Interviewer: The target is a CdiI immunity protein domain-containing protein from Gammaproteobacteria: MKTEQICYLLSAYFHQDWSCEAPDPEGIMKLFAEKEQPETVMLLKKEFEEILNRGEELSEDFIYENDGYYCPSGVGLTVLQWFKKLHETL

The starting antibody Fv, numbered sequentially along each chain, is: VH: QITLKESGPTLVKPTQTLTLTCTFSGFLLSTSNVIVSWIRQPPGKALEWLALILDDGFTKNNPSLKSRLTVTKDTSKNQVVLTMTNMDPVDTATYYCARLHGPPTPLYWGQGTLVTVSS VL: DIQMTQSPSSLSTSVGDRVTITCRASQGIHKLLAWYQQKPGKAPKLLIYEASNLQSGVASRFSGSGSGTDFTFTISSLQPEDVATYFCQQALRGPLTFGQGTKLEIK

Predicted starting complex, target first:
């Protein structure tokens, strides 16, 4: 399962200072879609589709291990539920 | 005006445990979104990332050093502590603490402390 | 782990010359690459972040370019105070990794 673009999204856009760039994750995804090449956006969509279709539960450690700094449980979401919301913005 | 300062022993013997403290000025560790990292540099060699600690206490260690490393923080003292077990002469290096910014990039560095491991 | 390889390992040139240092990542890191300057006995100083962005307070003679795996750091006109070792660093994923450095000297 490829996670290269998910890792890039987490480390580059959900970095430790992400909340200075947008008020919420939806705003971050808008920045990603505006800044990145259409091919990169398409690859990210495919990676989200694949990970969501597998349906295997992920802990929040997955986010931290991929250098992301967002906590879905703080808003009552699992990691997969959060990824589904991010995917829906694309 | 943000400063970081490493403190601890400059000479340790092989097999001993090293404890280094990083003390911060110009910001508080209790502030959210602060990531602190330890990085070392053997004389004349490349920098090597050791570990980091997040604002919530989550830590990541360099897998090449596995369980030798422990990083903790004490927000009341504005300090982060590195513990490294079973020191060996190859661990002789200048040890830095650093505050990371953006996509994980060390921006604010301490001046470093040279730790020599020899009998 | 993402390995970073620099070229050359050392370089000796004249004041006023253009200096070019390259860095190669073992896998694609997009533009998540930083360049540092380190003088003897000092901590590294961040010069360039995200491949091409000049850090605040850094002289405009320093620049960077590249994406993916191949990156270039340039000093447009070498000054005496630029004698130092220069490192690249990838910022895509842990463990964070650094190039072995390029020692820059003046003839």
């Amino acid at each position: 399962m490829k996670t290269e673009q998910i890792c890039y999204l987490l480390s580059a856009y959900f970095h430790q200072d992400w909340s200075c760039e947008a008020p919420d994750p939806e705003g971050i995804m808008k920045l990603f879609a505006e800044k990145e090449q259409p091919e990169t956006v398409m690859l990210l969509k495919k990676e989200f589709e694949e990970i969501l279709n597998r349906g295997e539960e992920l802990s929040e450690d997955f986010i931290y291990e991929n250098d992301g700094y967002y906590c879905p449980s703080g808003v009552g979401l699992t990691v997969l539920q959060w990824f589904k919301k991010l995917h829906e913005t694309l | 005006q943000i400063t970081l300062k490493e403190s601890g022993p400059t000479l340790v013997k092989p097999t001993q445990t090293l404890t280094l403290t990083c003390t911060f000025s110009g910001f508080l560790l209790s502030t959210s979104n602060v990531i602190v990292s330890w990085i070392r540099q053997p004389p004349g060699k490349a920098l090597e990332w050791l570990a980091l600690i997040l604002d919530d206490g989550f830590t990541k260690n360099n897998p090449s050093l596995k369980s030798r490393l422990t990083v903790t923080k004490d927000t009341s003292k504005n300090q982060v502590v590195l513990t490294m077990t079973n020191m060996d002469p190859v661990d002789t290096a200048t040890y830095y603490c650093a505050r990371l910014h953006g996509p994980p990039t060390p921006l604010y560095w301490g001046q470093g402390t040279l730790v020599t491991v020899s009998s | 782990d993402i390995q970073m390889t620099q070229s050359p390992s050392s370089l000796s040139t004249s004041v006023g010359d253009r200096v070019t240092i390259t860095c190669r990542a073992s896998q694609g890191i997009h533009k998540l690459l930083a360049w540092y300057q380190q003088k003897p006995g000092k901590a590294p100083k961040l010069l360039i972040y995200e491949a091409s962005n000049l850090q605040s307070g850094v002289a405009s003679r320093f620049s960077g370019s590249g994406s993916g795996t191949d990156f270039t750091f340039t000093i447009s006109s070498l000054q005496p105070e630029d004698v130092a070792t220069y490192f690249c660093q990838q910022a895509l994923r842990g463990p964070l990794t650094f190039g072995q450095g390029t020692k820059l000297e003046i003839k």

Where is the site?

Designer: It spans the target's helical Tyr8, Ser11, Ala12, Cys20, Tyr64, Glu65 and Asn66, and its loop residues His15, Gln16, Asp17, Asp67 and Tyr69. All structures and rankings are predictions, untested by experiment. The starting design has no reliable placement.

Interviewer: How does the first step fare, VH Ile35Tyr + Leu54Tyr + Pro103Leu?

Designer: It ranks worse and is dropped. All three VH loops gain bulk, but the placement remains uncertain, so contacts cannot explain why.

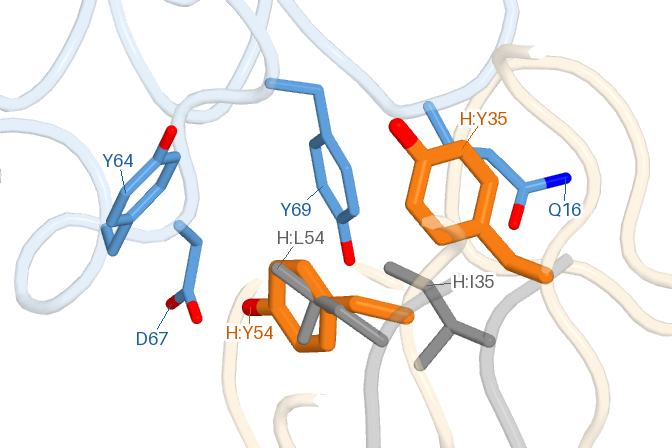
VH Leu54Tyr and Ile35Tyr, old side chains gray and new orange, with target Gln16, Tyr64, Asp67 and Tyr69 in blue. Here and below, any dashes link polar atoms that lie close in one sampled model; the text counts only contacts that most of the models share.

Interviewer: And VH Phe58Leu + VH Pro103Leu + VL Gly94Asp?

Designer: That also ranks worse than the start, again without a dependable structure to interpret.

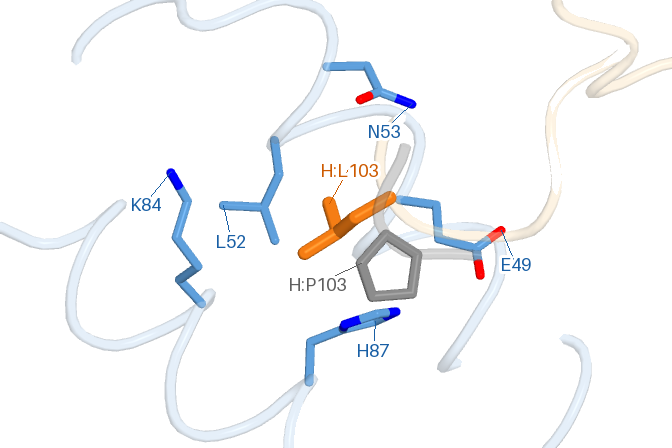
VH Pro103Leu near target Glu49, Leu52 and His87, with the old binder overlaid on the new pose.

Interviewer: What about VH Phe58Trp + Pro104Met?

Designer: The pair ranks better and becomes the working design. The antibody now settles into place, with Trp58 in CDR-H2 against target Tyr64 and Glu65, and Met104 in CDR-H3 against target Asp67. A broader ring or a freer backbone could help; neither edit is isolated.

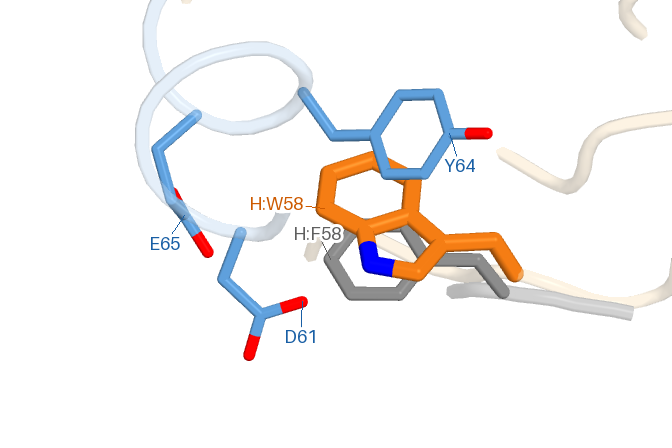
VH Phe58Trp with target Asp61, Tyr64 and Glu65.

Interviewer: What does VL Gly94Thr do in CDR-L3?

Designer: It ranks better and is kept. Glycine offers target Asp67 only a backbone hydrogen bond. Threonine preserves that and adds side-chain hydrogen bonding and packing, which probably explains the gain.

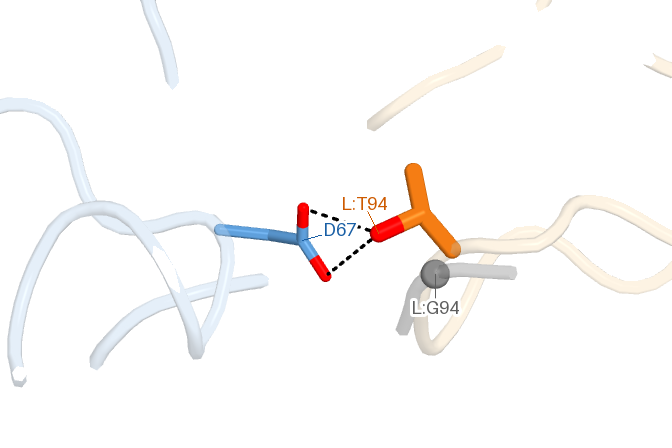
VL Gly94Thr with target Asp67.

Interviewer: How about VH Ile35Val + VL Thr94Arg?

Designer: This ranks worse, so neither stays. Arginine forms a salt bridge with target Asp67 and reaches Tyr64's backbone, but gives up threonine's hydrogen bonds. The shorter valine in CDR-H1 loses target Tyr69, and VH Lys60 loses its bond to target Glu65's backbone. Together, the losses may outweigh the gains.

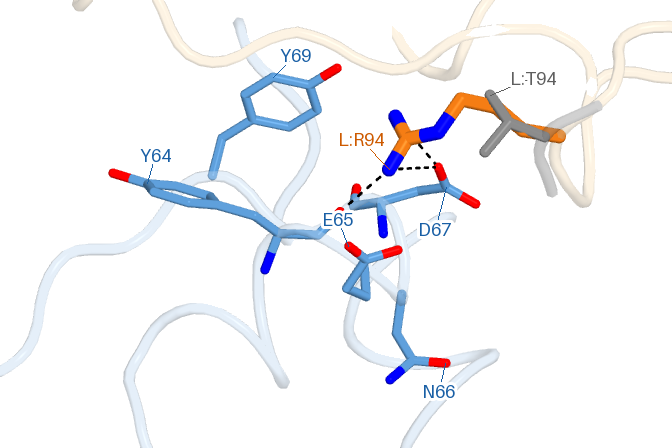
VL Thr94Arg with target Tyr64, Glu65 and Asp67.

Interviewer: And VL His30Tyr, in CDR-L1?

Designer: The ranking is about level, so histidine stays. Either ring rests on target Tyr8, and tyrosine's added hydrogen bond to target Gln5 brings no evident benefit.

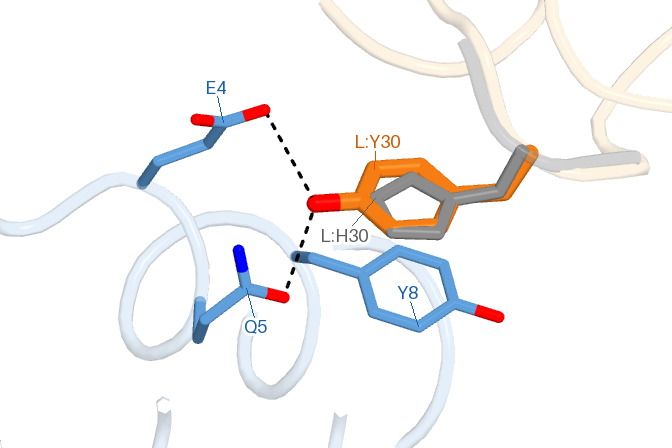
VL His30Tyr with target Glu4, Gln5 and Tyr8.

Interviewer: What comes of VH Ile35Val + VH Trp58Tyr + VL Thr94Gln?

Designer: It ranks worse and is set aside. Glutamine keeps threonine's kinds of contact, but valine again loses target Tyr69, and Tyr58 only grazes target Tyr64. Hydrogen bonds from VH Lys60 to target Glu65 and VH Leu100 to target Gln16 also disappear, suggesting a looser VH fit.

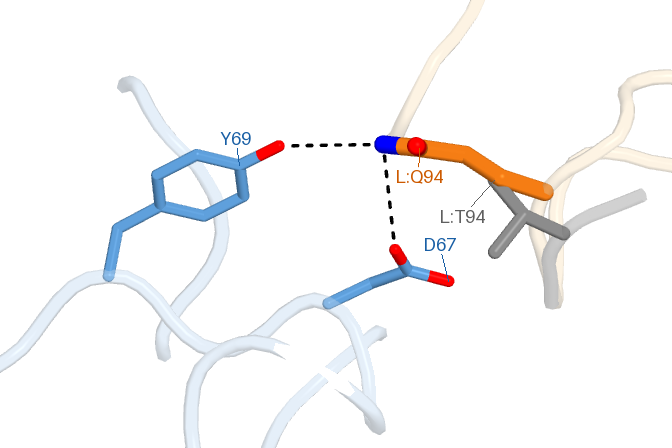
VL Thr94Gln with target Asp67 and Tyr69.

Interviewer: And VH Lys60Val + VL Leu92Ile?

Designer: They rank far worse, leaving no trustworthy placement. In the working design, Lys60 in CDR-H2 forms salt bridges with target Glu65 and Asp67, while Leu92 in CDR-L3 lies against target Tyr8 and bonds through its backbone to Ser11. Losing the charge plausibly hurts, though isoleucine's different branching might too.

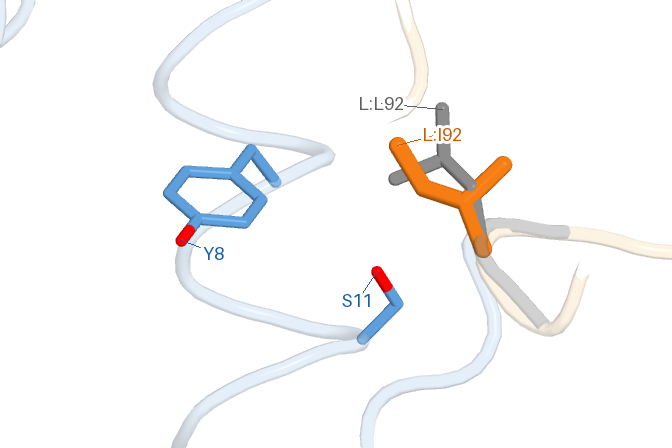
VL Leu92Ile with target Tyr8 and Ser11, the variant overlaid on the earlier pose.

Interviewer: What about VH His101Ser, in CDR-H3?

Designer: It ranks about the same and is not adopted. Both residues merely brush target Gln16 and Asp17, so the ring seems to contribute little.

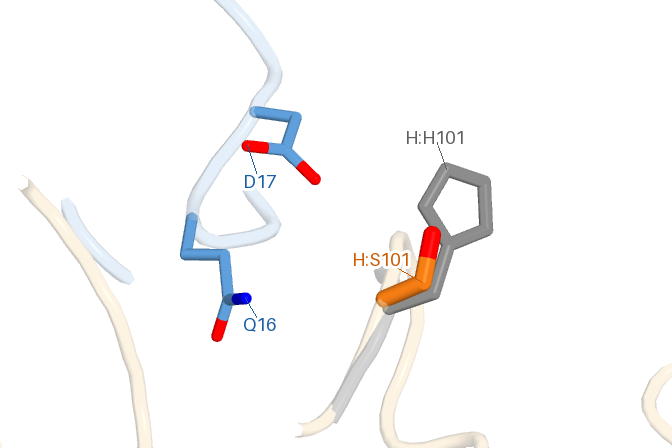
VH His101Ser with target Gln16 and Asp17.

Interviewer: How does VH Trp58His fare?

Designer: It ranks worse, so tryptophan remains. The smaller ring makes no lasting contact where tryptophan covers target Tyr64 and Glu65, and VL Thr94 stops packing against target Asp67. A new bond from VH Lys60 to target Tyr64's backbone apparently cannot compensate.

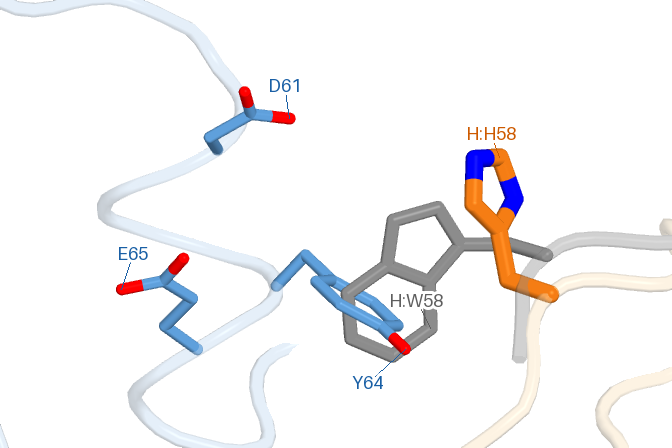
VH Trp58His with target Asp61, Tyr64 and Glu65.

Interviewer: And VH Lys60Tyr + Gly102Ala?

Designer: This step ranks far worse and is discarded, its placement uncertain. Tyrosine removes the positive charge facing the target's acids. Alanine adds a methyl where CDR-H3's backbone bonds to target Asp17, possibly crowding the loop. Either could be responsible.

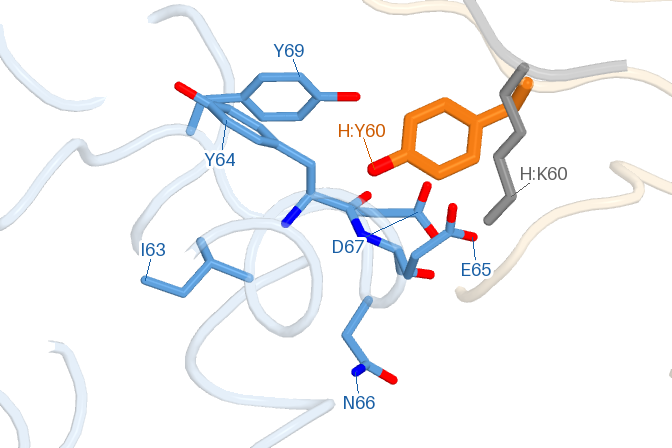
VH Lys60Tyr with target Tyr64, Glu65 and Asp67, the variant overlaid on the earlier pose.

Interviewer: What does VH Asn33Leu do in CDR-H1?

Designer: The ranking hardly moves, and asparagine stays. It sits against target Gln16, which leucine only skims, so that contact looks dispensable.

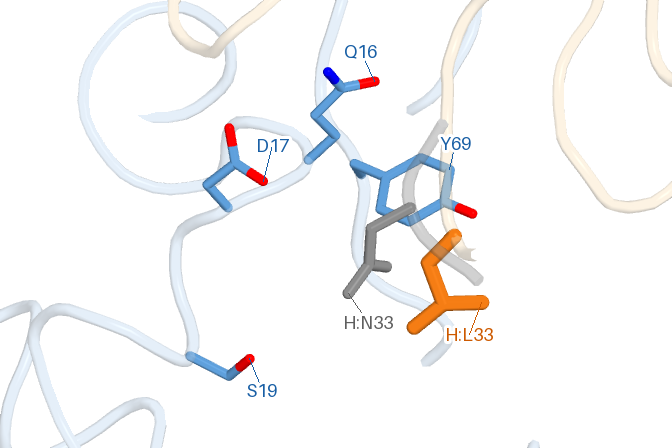
VH Asn33Leu with target Gln16, Asp17, Ser19 and Tyr69.

Interviewer: How about VH Pro103Asn + VL His30Ile + VL Arg93Ser?

Designer: The trio ranks far worse and is dropped, with no credible placement. In the working design, Pro103 meets target His15, His30 meets target Tyr8, and Arg93 lightly touches target Asp67. Losing proline's rigidity, histidine's ring or arginine's charge could each matter.

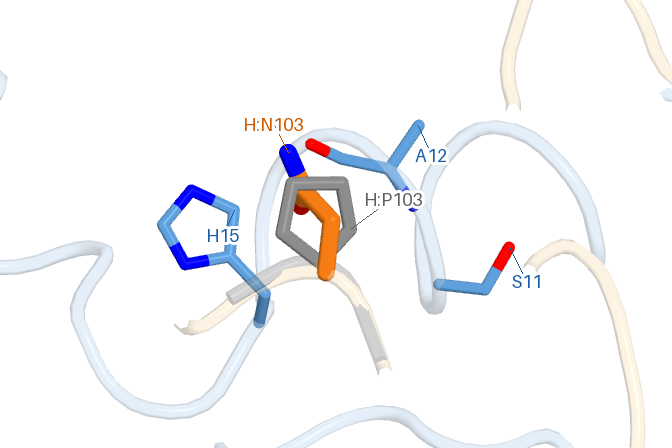
VH Pro103Asn with target Ser11, Ala12 and His15, the variant overlaid on the earlier pose.

Interviewer: And VL Leu32Asn, in CDR-L1?

Designer: That edit alone ranks far worse, so leucine stays. Leucine nestles against target Tyr8 and Ala12, which asparagine scarcely reaches. An aromatic ring and a methyl group make a nonpolar patch, likely a poor home for an amide.

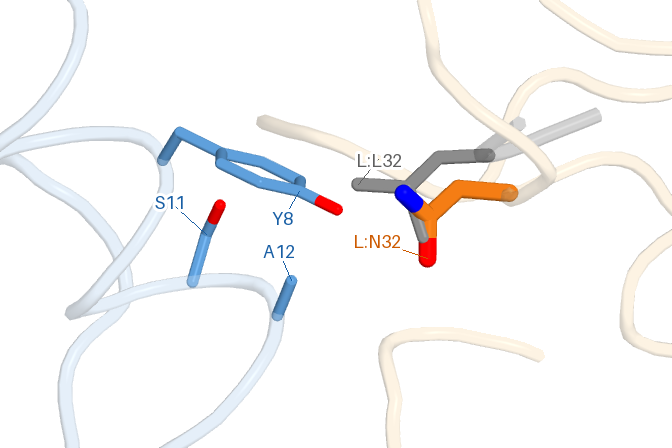
VL Leu32Asn with target Tyr8, Ser11 and Ala12.

Interviewer: What about VH Ile35Leu + Trp58Tyr + Met104Arg?

Designer: It ranks far better and becomes the working design. Met104 by now rests on target Tyr69; arginine instead lies against target Ser11 and Asp67 and hydrogen-bonds to their backbones, bridging both sides of the site. Tyr58 keeps the packing against target Tyr64 and hydrogen-bonds to Glu65, while Leu35 holds target Gln16 but loses Tyr69. Elsewhere, VH Asp56 gains a bond to target Tyr64 and VH Gly102 one to target Gln16, though VL Leu32 slips off target Tyr8.

Arginine's bridge is an appealing explanation, but no edit is isolated. Tyr58 and the lost Tyr69 contact also occur in a variant that ranks worse, so context appears to matter.

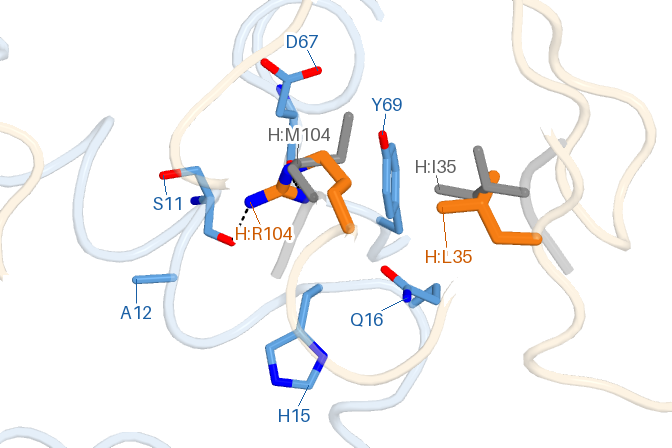
VH Met104Arg and Ile35Leu with target Ser11, Gln16, Asp67 and Tyr69.

Interviewer: Which design ranks best overall?

Designer: The one carrying VH Ile35Leu + VH Phe58Tyr + VH Pro104Arg + VL Gly94Thr. It ranks far better than the start, with a confidently predicted interface: VH: QITLKESGPTLVKPTQTLTLTCTFSGFLLSTSNVLVSWIRQPPGKALEWLALILDDGYTKNNPSLKSRLTVTKDTSKNQVVLTMTNMDPVDTATYYCARLHGPRTPLYWGQGTLVTVSS VL: DIQMTQSPSSLSTSVGDRVTITCRASQGIHKLLAWYQQKPGKAPKLLIYEASNLQSGVASRFSGSGSGTDFTFTISSLQPEDVATYFCQQALRTPLTFGQGTKLEIK

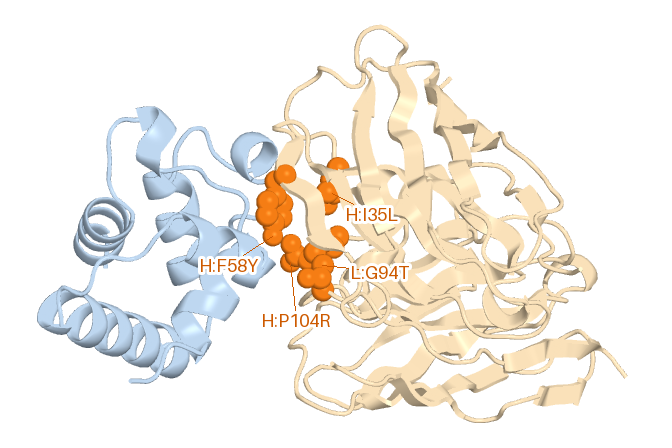
The whole final complex, target pale blue and binder pale orange, with side chains that differ from the start as orange spheres.

Interviewer: What does this target want from a binder?

Designer: Around target Tyr64, Glu65 and Asp67, the predictions favor a large aromatic at VH 58, a positive lysine at VH 60 and a hydrogen-bonding threonine at VL 94, supported by VH Leu54 and Asp56. On the target helix bearing Tyr8 and Ala12, they favor leucines at VL 32 and 92 and a ring at VL 30. Between these patches, the best design uses VH Arg104 to reach the target's backbone, VH Pro103 against target His15, VH Leu35 against target Gln16, and CDR-H3 backbone bonds to target Gln16 and Asp17.

Single edits argue against asparagine at VL 32, histidine at VH 58 and glycine at VL 94. Combined edits suggest, less certainly, leaving VH Lys60, Gly102 and Pro103 alone and avoiding valine at VH 35. An added hydrogen bond or salt bridge does not by itself ensure a better predicted interface.